Mutating an antibody Fv against a glutaredoxin family protein

The target is a glutaredoxin family protein from Nevskiaceae.

Target sequence: MATADFILLGRPECHLCEDFEAELRAHWPADGALQLRVADVDDRGEWRMRYGARIPVLLDADGEVALEGRFDLQRWQAVCARVQNRGG

Starting Fv, numbered sequentially along each chain: VH: QVQLQQSGAELVKPGASVKLSCKASGYTFTGYFMNWVRQRPEQGLEWIGWIEPEDGETQYNEKFKGKATLTTDTSSSTAYMQLSRLTSEDSAVYFCARGTELLPFNYWGQGTLVTVSA VL: DIVMTQSPATLSVTPGDRVSLSCRASQSVKDYLHWYQQKSHESPRLLIKYANELYSGIPSRFSGSGSGSDFTLSINSVEPEDVGVYYCQNDYGDGRTFGAGTKLELK

A model of the two together, with the target as the first chain:
Amino acid sequence: MATADFILLGRPECHLCEDFEAELRAHWPADGALQLRVADVDDRGEWRMRYGARIPVLLDADGEVALEGRFDLQRWQAVCARVQNRGG
Amino acid sequence: QVQLQQSGAELVKPGASVKLSCKASGYTFTGYFMNWVRQRPEQGLEWIGWIEPEDGETQYNEKFKGKATLTTDTSSSTAYMQLSRLTSEDSAVYFCARGTELLPFNYWGQGTLVTVSA
Amino acid sequence: DIVMTQSPATLSVTPGDRVSLSCRASQSVKDYLHWYQQKSHESPRLLIKYANELYSGIPSRFSGSGSGSDFTLSINSVEPEDVGVYYCQNDYGDGRTFGAGTKLELK
């Protein structure tokens, strides 16, 4: 059983969300160690309240915002490094 | 670790109000919504509502609007629920419960029994 | 509001039995469906999240399946400690709705 390590919140018809997801997947670690869930921010009231005006938002396993707005490769690489150091 | 410690049982008369507490420890209180759930034997579990401690924003199950009022005291990491105009139908165990943006209710308080008796 | 209907209301079992508990939503909740177990005089505990994801520390004899409006909790070999009430819950949208529960008891 695999719990998502990150969740990407966005909406259908959100160009920024689509661009963000495409860049995130292009730079996603290939080794299968991390799991990504993609979800509509409106699917849960808590998500809509906190993140509905801020999408795209990438949350980590603790529910903290890892990245938001536009994809930033340097920040993503730093996030990955912190997670891999915890695991190993 | 994460613990939700609820206040003790209440014995109250019809028409009164009661204020239940749920003291949180082991995590950053303002980072997570606090939920409340009622359990009456014949009706199982009923979600009452949640409160976001940082902003004080709430969402209530329509059934409990006017009955329950959710508040927090962030300095003491404590969530509160006031139940108003109590009747025998309000006799139940009341739980506080916490989830995250990624997890549903994975931590529960031990429950507080409220008994409304003339 | 989304109504969650669980069946059966009570299920009498013998240790070792394979059992399935049904949960049906009145409209689609996608995979925002979770299962809880409540033993006598205890608080509920999370078993399955998002229809089929086993929560940390839960024995692998528990599994979940389904999506949309029709969900199943399965126990592939019931243990005596599995006695209790099992609740499904949706958290789709703004509401949170529990089913009435299925009581699992020993014969």

Every structure and binding outcome here is predicted, and nothing is measured.

1. Swapped into the starting design, heavy-chain E52→Y and L102→V with light-chain D31→E and Y55→M leave predicted binding about the same. Y52 trades a salt bridge to target R50 for a hydrogen bond and packing on target M49 and R50. V102 keeps target I7 and adds L59 and G63, while heavy-chain E101 loses L59 and its hydrogen bond to target Y51. E31 preserves the salt bridge to target R37, and M55 makes no steady contact. Gains and losses may cancel, and the start remains the working design.

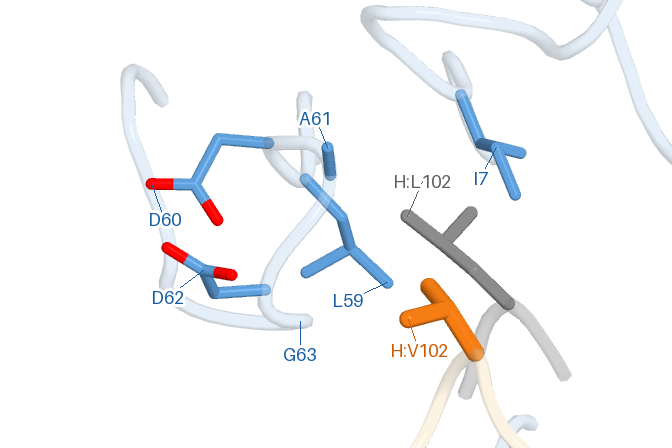
Heavy-chain L102→V near target I7, L59 and G63, with the old side chain gray, the new one orange and target residues blue. In every panel, a dashed line is a polar contact in that particular model; some don't hold up in repeat predictions, and the text doesn't count them.

2. With heavy-chain E101→Y and light-chain Y32→K, S56→V and D91→I applied, predicted binding falls sharply. The variant cannot be placed reliably on the target. It removes the salt bridges from E101 to target R50 and from D91 to target R44, and puts lysine where Y32 packed on target D43, R44 and W47. Losing two acids and adding a base probably suits these arginines poorly, though no mutation is isolated. All four are dropped.

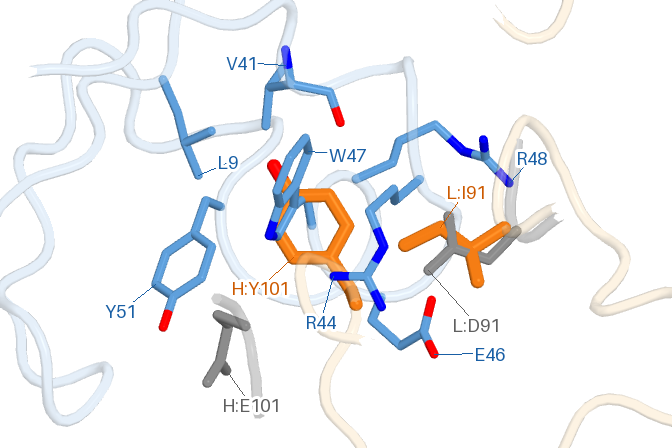
Heavy-chain E101→Y and light-chain D91→I, laid onto the earlier pose near target R44, E46, W47 and Y51.

3. The light-chain Y92→W substitution is predicted to be neutral for affinity. Both rings pack on target D43, so the larger one finds no new partner. Light-chain D91 also comes close to the like-charged target E46. The working design keeps Y92.

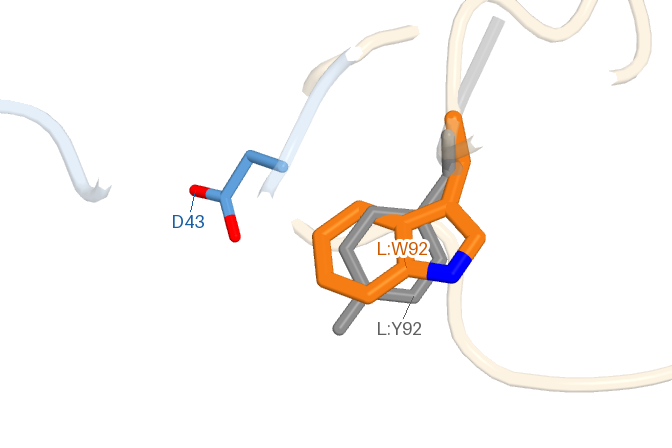
Light-chain Y92→W beside target D43.

4. The computed verdict on heavy-chain G99→S is improved binding. This CDR-H3 glycine had no steady contact, whereas the serine hydroxyl hydrogen-bonds to target E46. Heavy-chain T100 gains a backbone hydrogen bond to target R44, and E101 and L102 add packing on target R50 and D62, respectively. Light-chain Y50 and D91 lose some packing, but light-chain R96 is no longer close to the like-charged target R44. The benefit may come from both the new bond and a resettled loop. This variant becomes the working design.

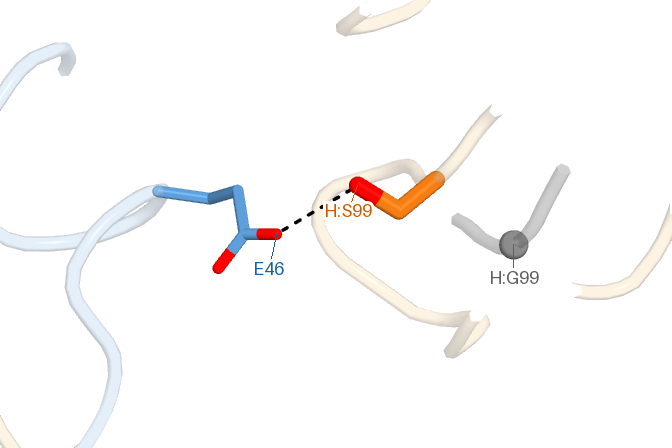
Heavy-chain G99→S beside target E46.

5. Heavy-chain G31→N, T100→L, E101→P and L103→S together are predicted to strengthen binding. N31 hydrogen-bonds to target E64 and, through a backbone contact, to R50. L100 trades the bond to target R44 for packing on D62, and S103 has no steady contact. P101 gives up the salt bridge to target R50 and the contacts with Y51, but keeps packing on W47 and L59, while heavy-chain E54 picks up a bridge to R50. Proline may stiffen the loop against this hydrophobic patch, though the credit cannot be divided. All four enter the working design.

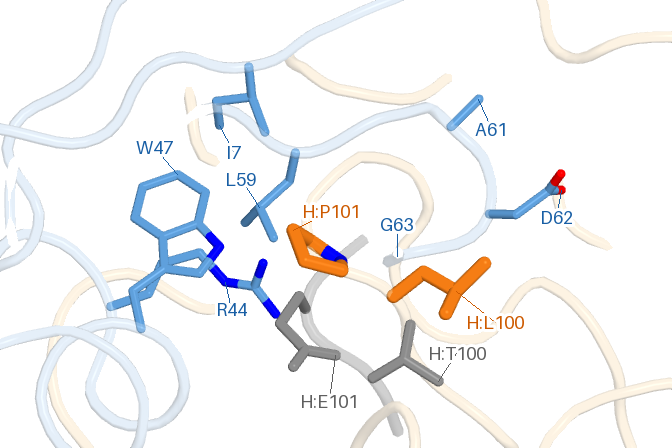
Heavy-chain E101→P and T100→L near target R44, W47, L59 and D62.

6. Swapped into the working design, heavy-chain N31→F, F33→K and L102→D with light-chain G93→A severely impair predicted binding. No dependable pose emerges. L102 packed on target A4, D5, F6, I7, R37 and A61, a largely hydrophobic site likely to disfavor aspartate. K33 puts a positive charge where a ring packed on target R50, and F31 cannot keep the side-chain bond to target E64. A93 may disturb the backbone pairing with target D43 and G45. Any of these could contribute, and none is kept.

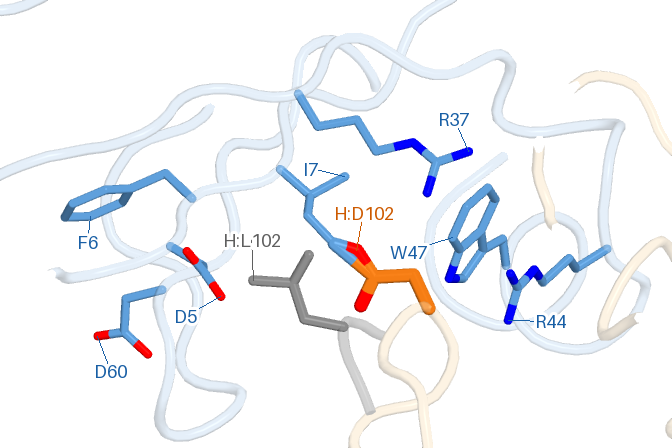
Heavy-chain L102→D near target D5, F6, I7 and R37.

7. With heavy-chain Y32→G and E54→L and light-chain Y92→F applied, binding is expected to be enhanced. G32 gives up packing on target E46, R50 and Y51, and L54 gives up the salt bridge to R50, leaving both only grazing that arginine. Heavy-chain E52 gains packing on it, and F92 still rests on target D43. The contacts, mostly losses, do not explain the gain. All three join the working design.

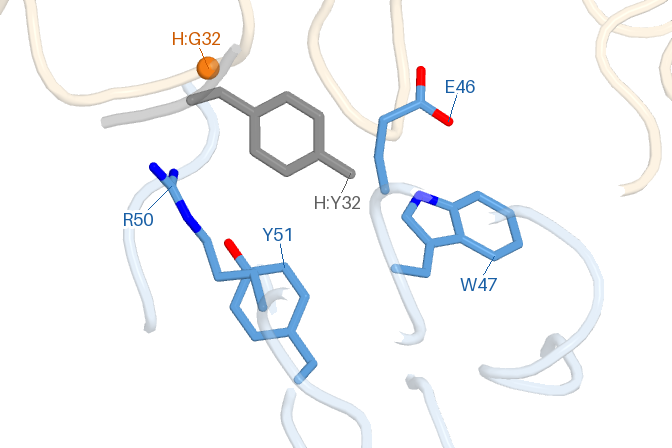
Heavy-chain Y32→G near target E46, W47, R50 and Y51.

8. The combination of heavy-chain P101→M with light-chain Y32→S and D91→Q greatly reduces predicted affinity. M101 reaches target E46, R50 and Y51 but leaves L59. S32 loses the tyrosine's hydrogen bond to target D43 and its packing on R44 and W47, and Q91 cannot form a salt bridge to R44. In CDR-H1, heavy-chain T30 and F33 lose target R50, and N31 loses target E64. The new contacts apparently cannot offset losses on both chains, and the variant is dropped.

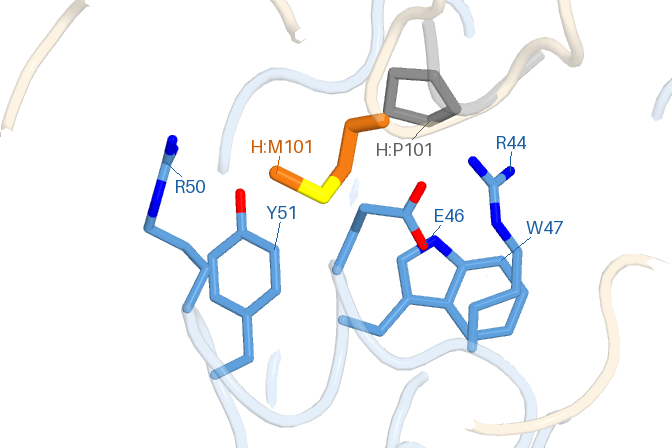
Heavy-chain P101→M near target E46, W47, R50 and Y51, with the old binder laid onto the new pose.

9. The computed verdict on light-chain N52→T is steady binding. Either small polar side chain packs on target M1, suggesting an undemanding contact at the target's N-terminus. Heavy-chain F33 adds packing on target M49 without evident benefit. N52 stays.

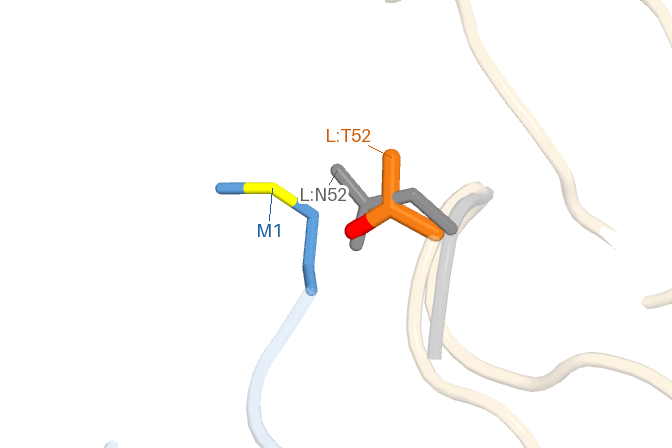
Light-chain N52→T beside target M1.

10. Heavy-chain L100→Y and P101→E with light-chain K49→Q and F92→Y are predicted to weaken binding greatly. E101 restores the salt bridge to target R50 and the hydrogen bond to Y51, but does not pack on L59. Y100 exchanges packing on target D62 for a backbone bond to R44, and heavy-chain L102 loses target A4 and F6. Q49 loses a marginal contact with target T3, while Y92 keeps D43. Polar gains seem not to repay the lost CDR-H3 packing, and the working design is unchanged.

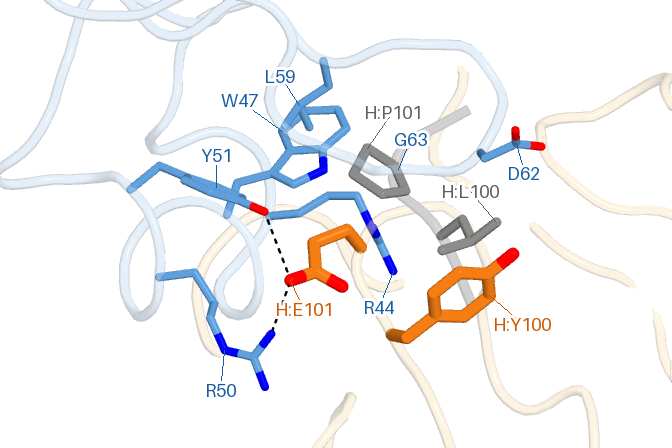
Heavy-chain P101→E and L100→Y near target R44, W47, R50, L59 and D62.

11. Swapped into the working design, heavy-chain E52→D does not appreciably alter predicted binding. The shorter acid keeps the salt bridge to target R50 but stops packing on it, and heavy-chain L54 takes up that packing. Either acid evidently reaches the arginine. E52 is retained.

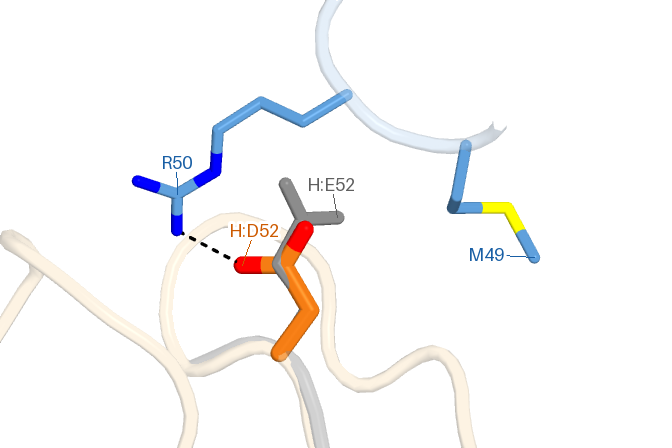
Heavy-chain E52→D near target M49 and R50.

12. With heavy-chain P101→R applied, predicted binding is greatly reduced. Arginine gains a salt bridge to target E64 and hydrogen bonds to R44, W47, Y51 and G63, but sits near the like-charged R50 and loses packing on W47 and L59. Heavy-chain T30, N31 and F33 lose the same contacts as in variant 8. Repulsion may contribute, but variants with methionine or glutamate here also fare badly, suggesting that proline's compact, rigid shape matters in this loop. P101 stays.

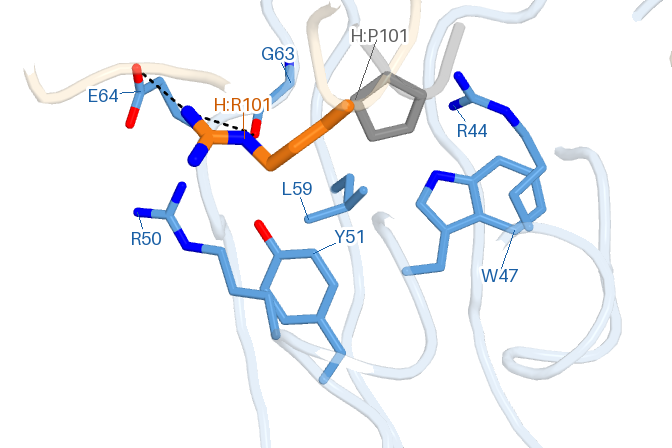
Heavy-chain P101→R near target W47, R50, Y51, L59 and E64.

13. The heavy-chain L102→I substitution reduces predicted affinity. Isoleucine packs on the same target residues, A4, D5, F6, I7 and A61, and the only loss is the backbone hydrogen bond from light-chain L54 to target T3. These contacts explain little. Branching nearer the backbone might fit the current loop less well, although valine was tolerated among the mutations of variant 1. L102 stays.

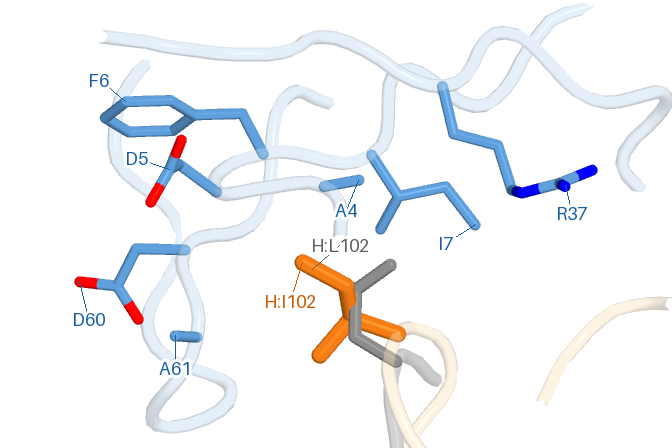
Heavy-chain L102→I near target A4, D5, F6, I7 and A61.

14. The computed verdict on light-chain F92→I is little change in binding. Isoleucine only brushes target D43, while heavy-chain N31, E52 and L102 gain contacts with target R50, M49 and R37, respectively. A ring at this position appears dispensable, but the working design keeps F92.

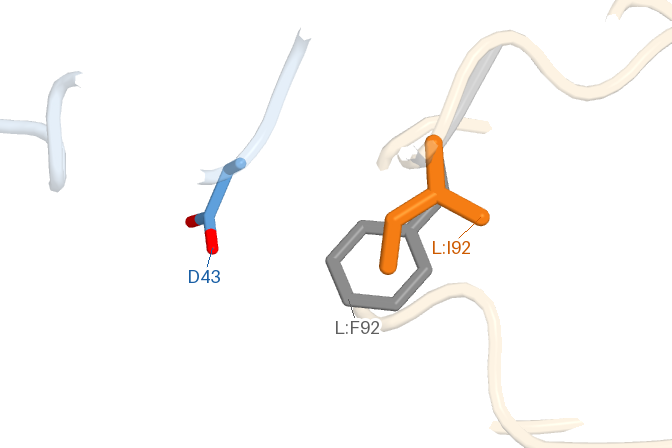
Light-chain F92→I beside target D43.

15. Heavy-chain F33→W is predicted to leave binding essentially unchanged. The larger ring keeps target E46 and R50 and extends to W47 and Y51, and heavy-chain T28 gains a hydrogen bond to target E64. There seems to be room for tryptophan but no advantage in it, so F33 stays.

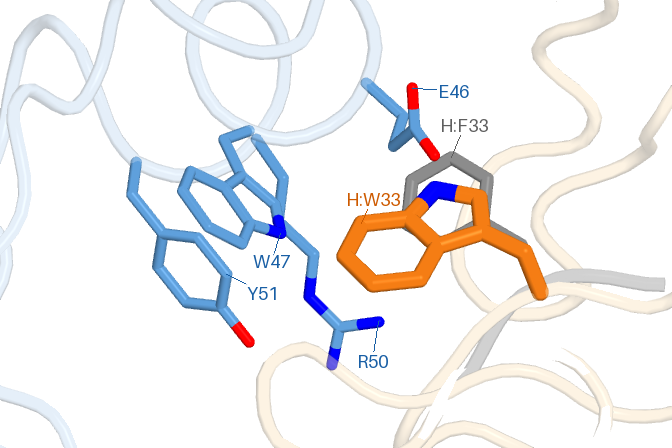
Heavy-chain F33→W near target E46, W47, R50 and Y51.

16. Swapped into the working design, heavy-chain L54→V and L100→I with light-chain Y32→N impair predicted binding. V54 remains marginal at target R50, and I100 keeps target D62 while adding G63. N32 hydrogen-bonds to and packs on target R44 but abandons D43 and W47. Light-chain K30 also loses packing on D43, and light-chain L54 loses its bond to target T3. The missing tyrosine is a plausible cause, though it is not isolated. The variant is dropped.

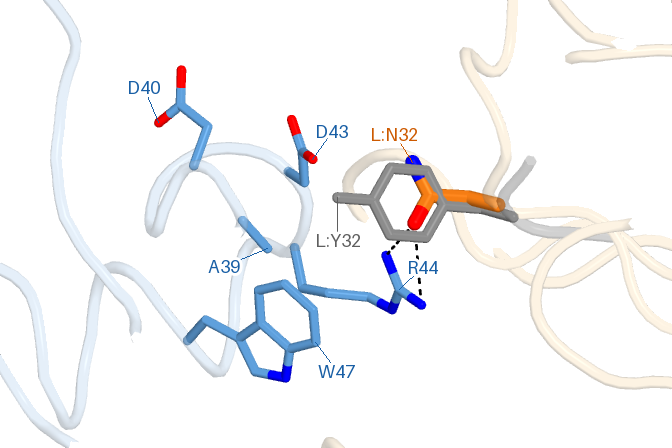
Light-chain Y32→N near target D43, R44 and W47.

17. With heavy-chain E52→D and light-chain V29→I and Y55→Q applied, predicted binding is maintained. As in variant 11, D52 keeps the salt bridge to target R50 while heavy-chain L54 packs on it. Neither light-chain position has a steady target contact before or after, which fits the neutral result. None is carried forward.

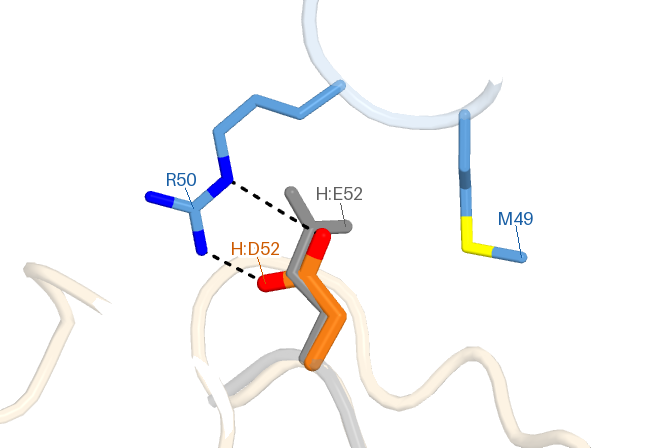
Heavy-chain E52→D beside target R50 and M49.

The best design overall is variant 7, which has a confidently modelled interface and is predicted to bind far better than the start. It carries heavy-chain G31→N, Y32→G, E54→L, G99→S, T100→L, E101→P and L103→S, plus light-chain Y92→F.

Final sequence: VH: QVQLQQSGAELVKPGASVKLSCKASGYTFTNGFMNWVRQRPEQGLEWIGWIEPLDGETQYNEKFKGKATLTTDTSSSTAYMQLSRLTSEDSAVYFCARSLPLSPFNYWGQGTLVTVSA VL: DIVMTQSPATLSVTPGDRVSLSCRASQSVKDYLHWYQQKSHESPRLLIKYANELYSGIPSRFSGSGSGSDFTLSINSVEPEDVGVYYCQNDFGDGRTFGAGTKLELK

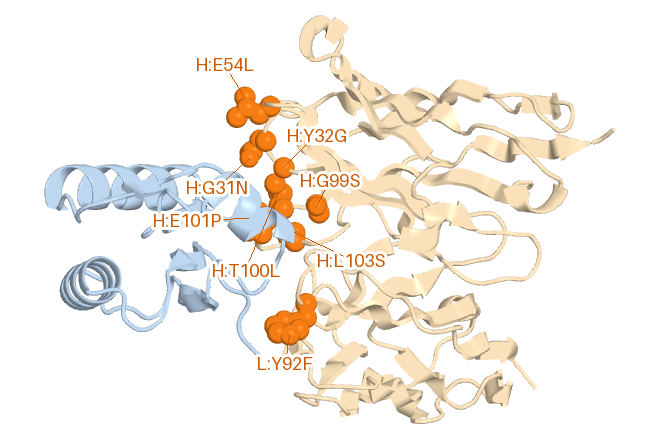
The final complex, with the target pale blue, the binder pale orange and side chains that differ from the start as orange spheres.

The predictions favor a compact, largely hydrophobic CDR-H3, with heavy-chain P101 on target W47 and L59, L102 on the A4 to I7 stretch and A61, and L100 on D62. Serine is favored at heavy-chain 99, although its bond to target E46 does not persist in the final model. Around target R50, the models accept either phenylalanine or tryptophan at heavy-chain 33 and either acid at 52, with heavy-chain N31 bonding to nearby target E64.

On the light chain, the predictions favor Y32 across target D43, R44 and W47, D91 paired with R44, and G93 against the backbone of D43 and G45, though these positions are only changed alongside others. Light-chain K30, D31, D94 and R96 supply opposite charges to target D43, R37, R48 and E46, respectively. Light-chain 92 accepts several bulky side chains.

The predictions argue against replacing heavy-chain P101 with a long side chain or L102 with isoleucine. More tentatively, they disfavor charge at heavy-chain 102, lysine at heavy-chain 33, and loss of the light-chain Y32 ring or D91 acid. Extra contacts alone do not reliably improve predicted binding to this target.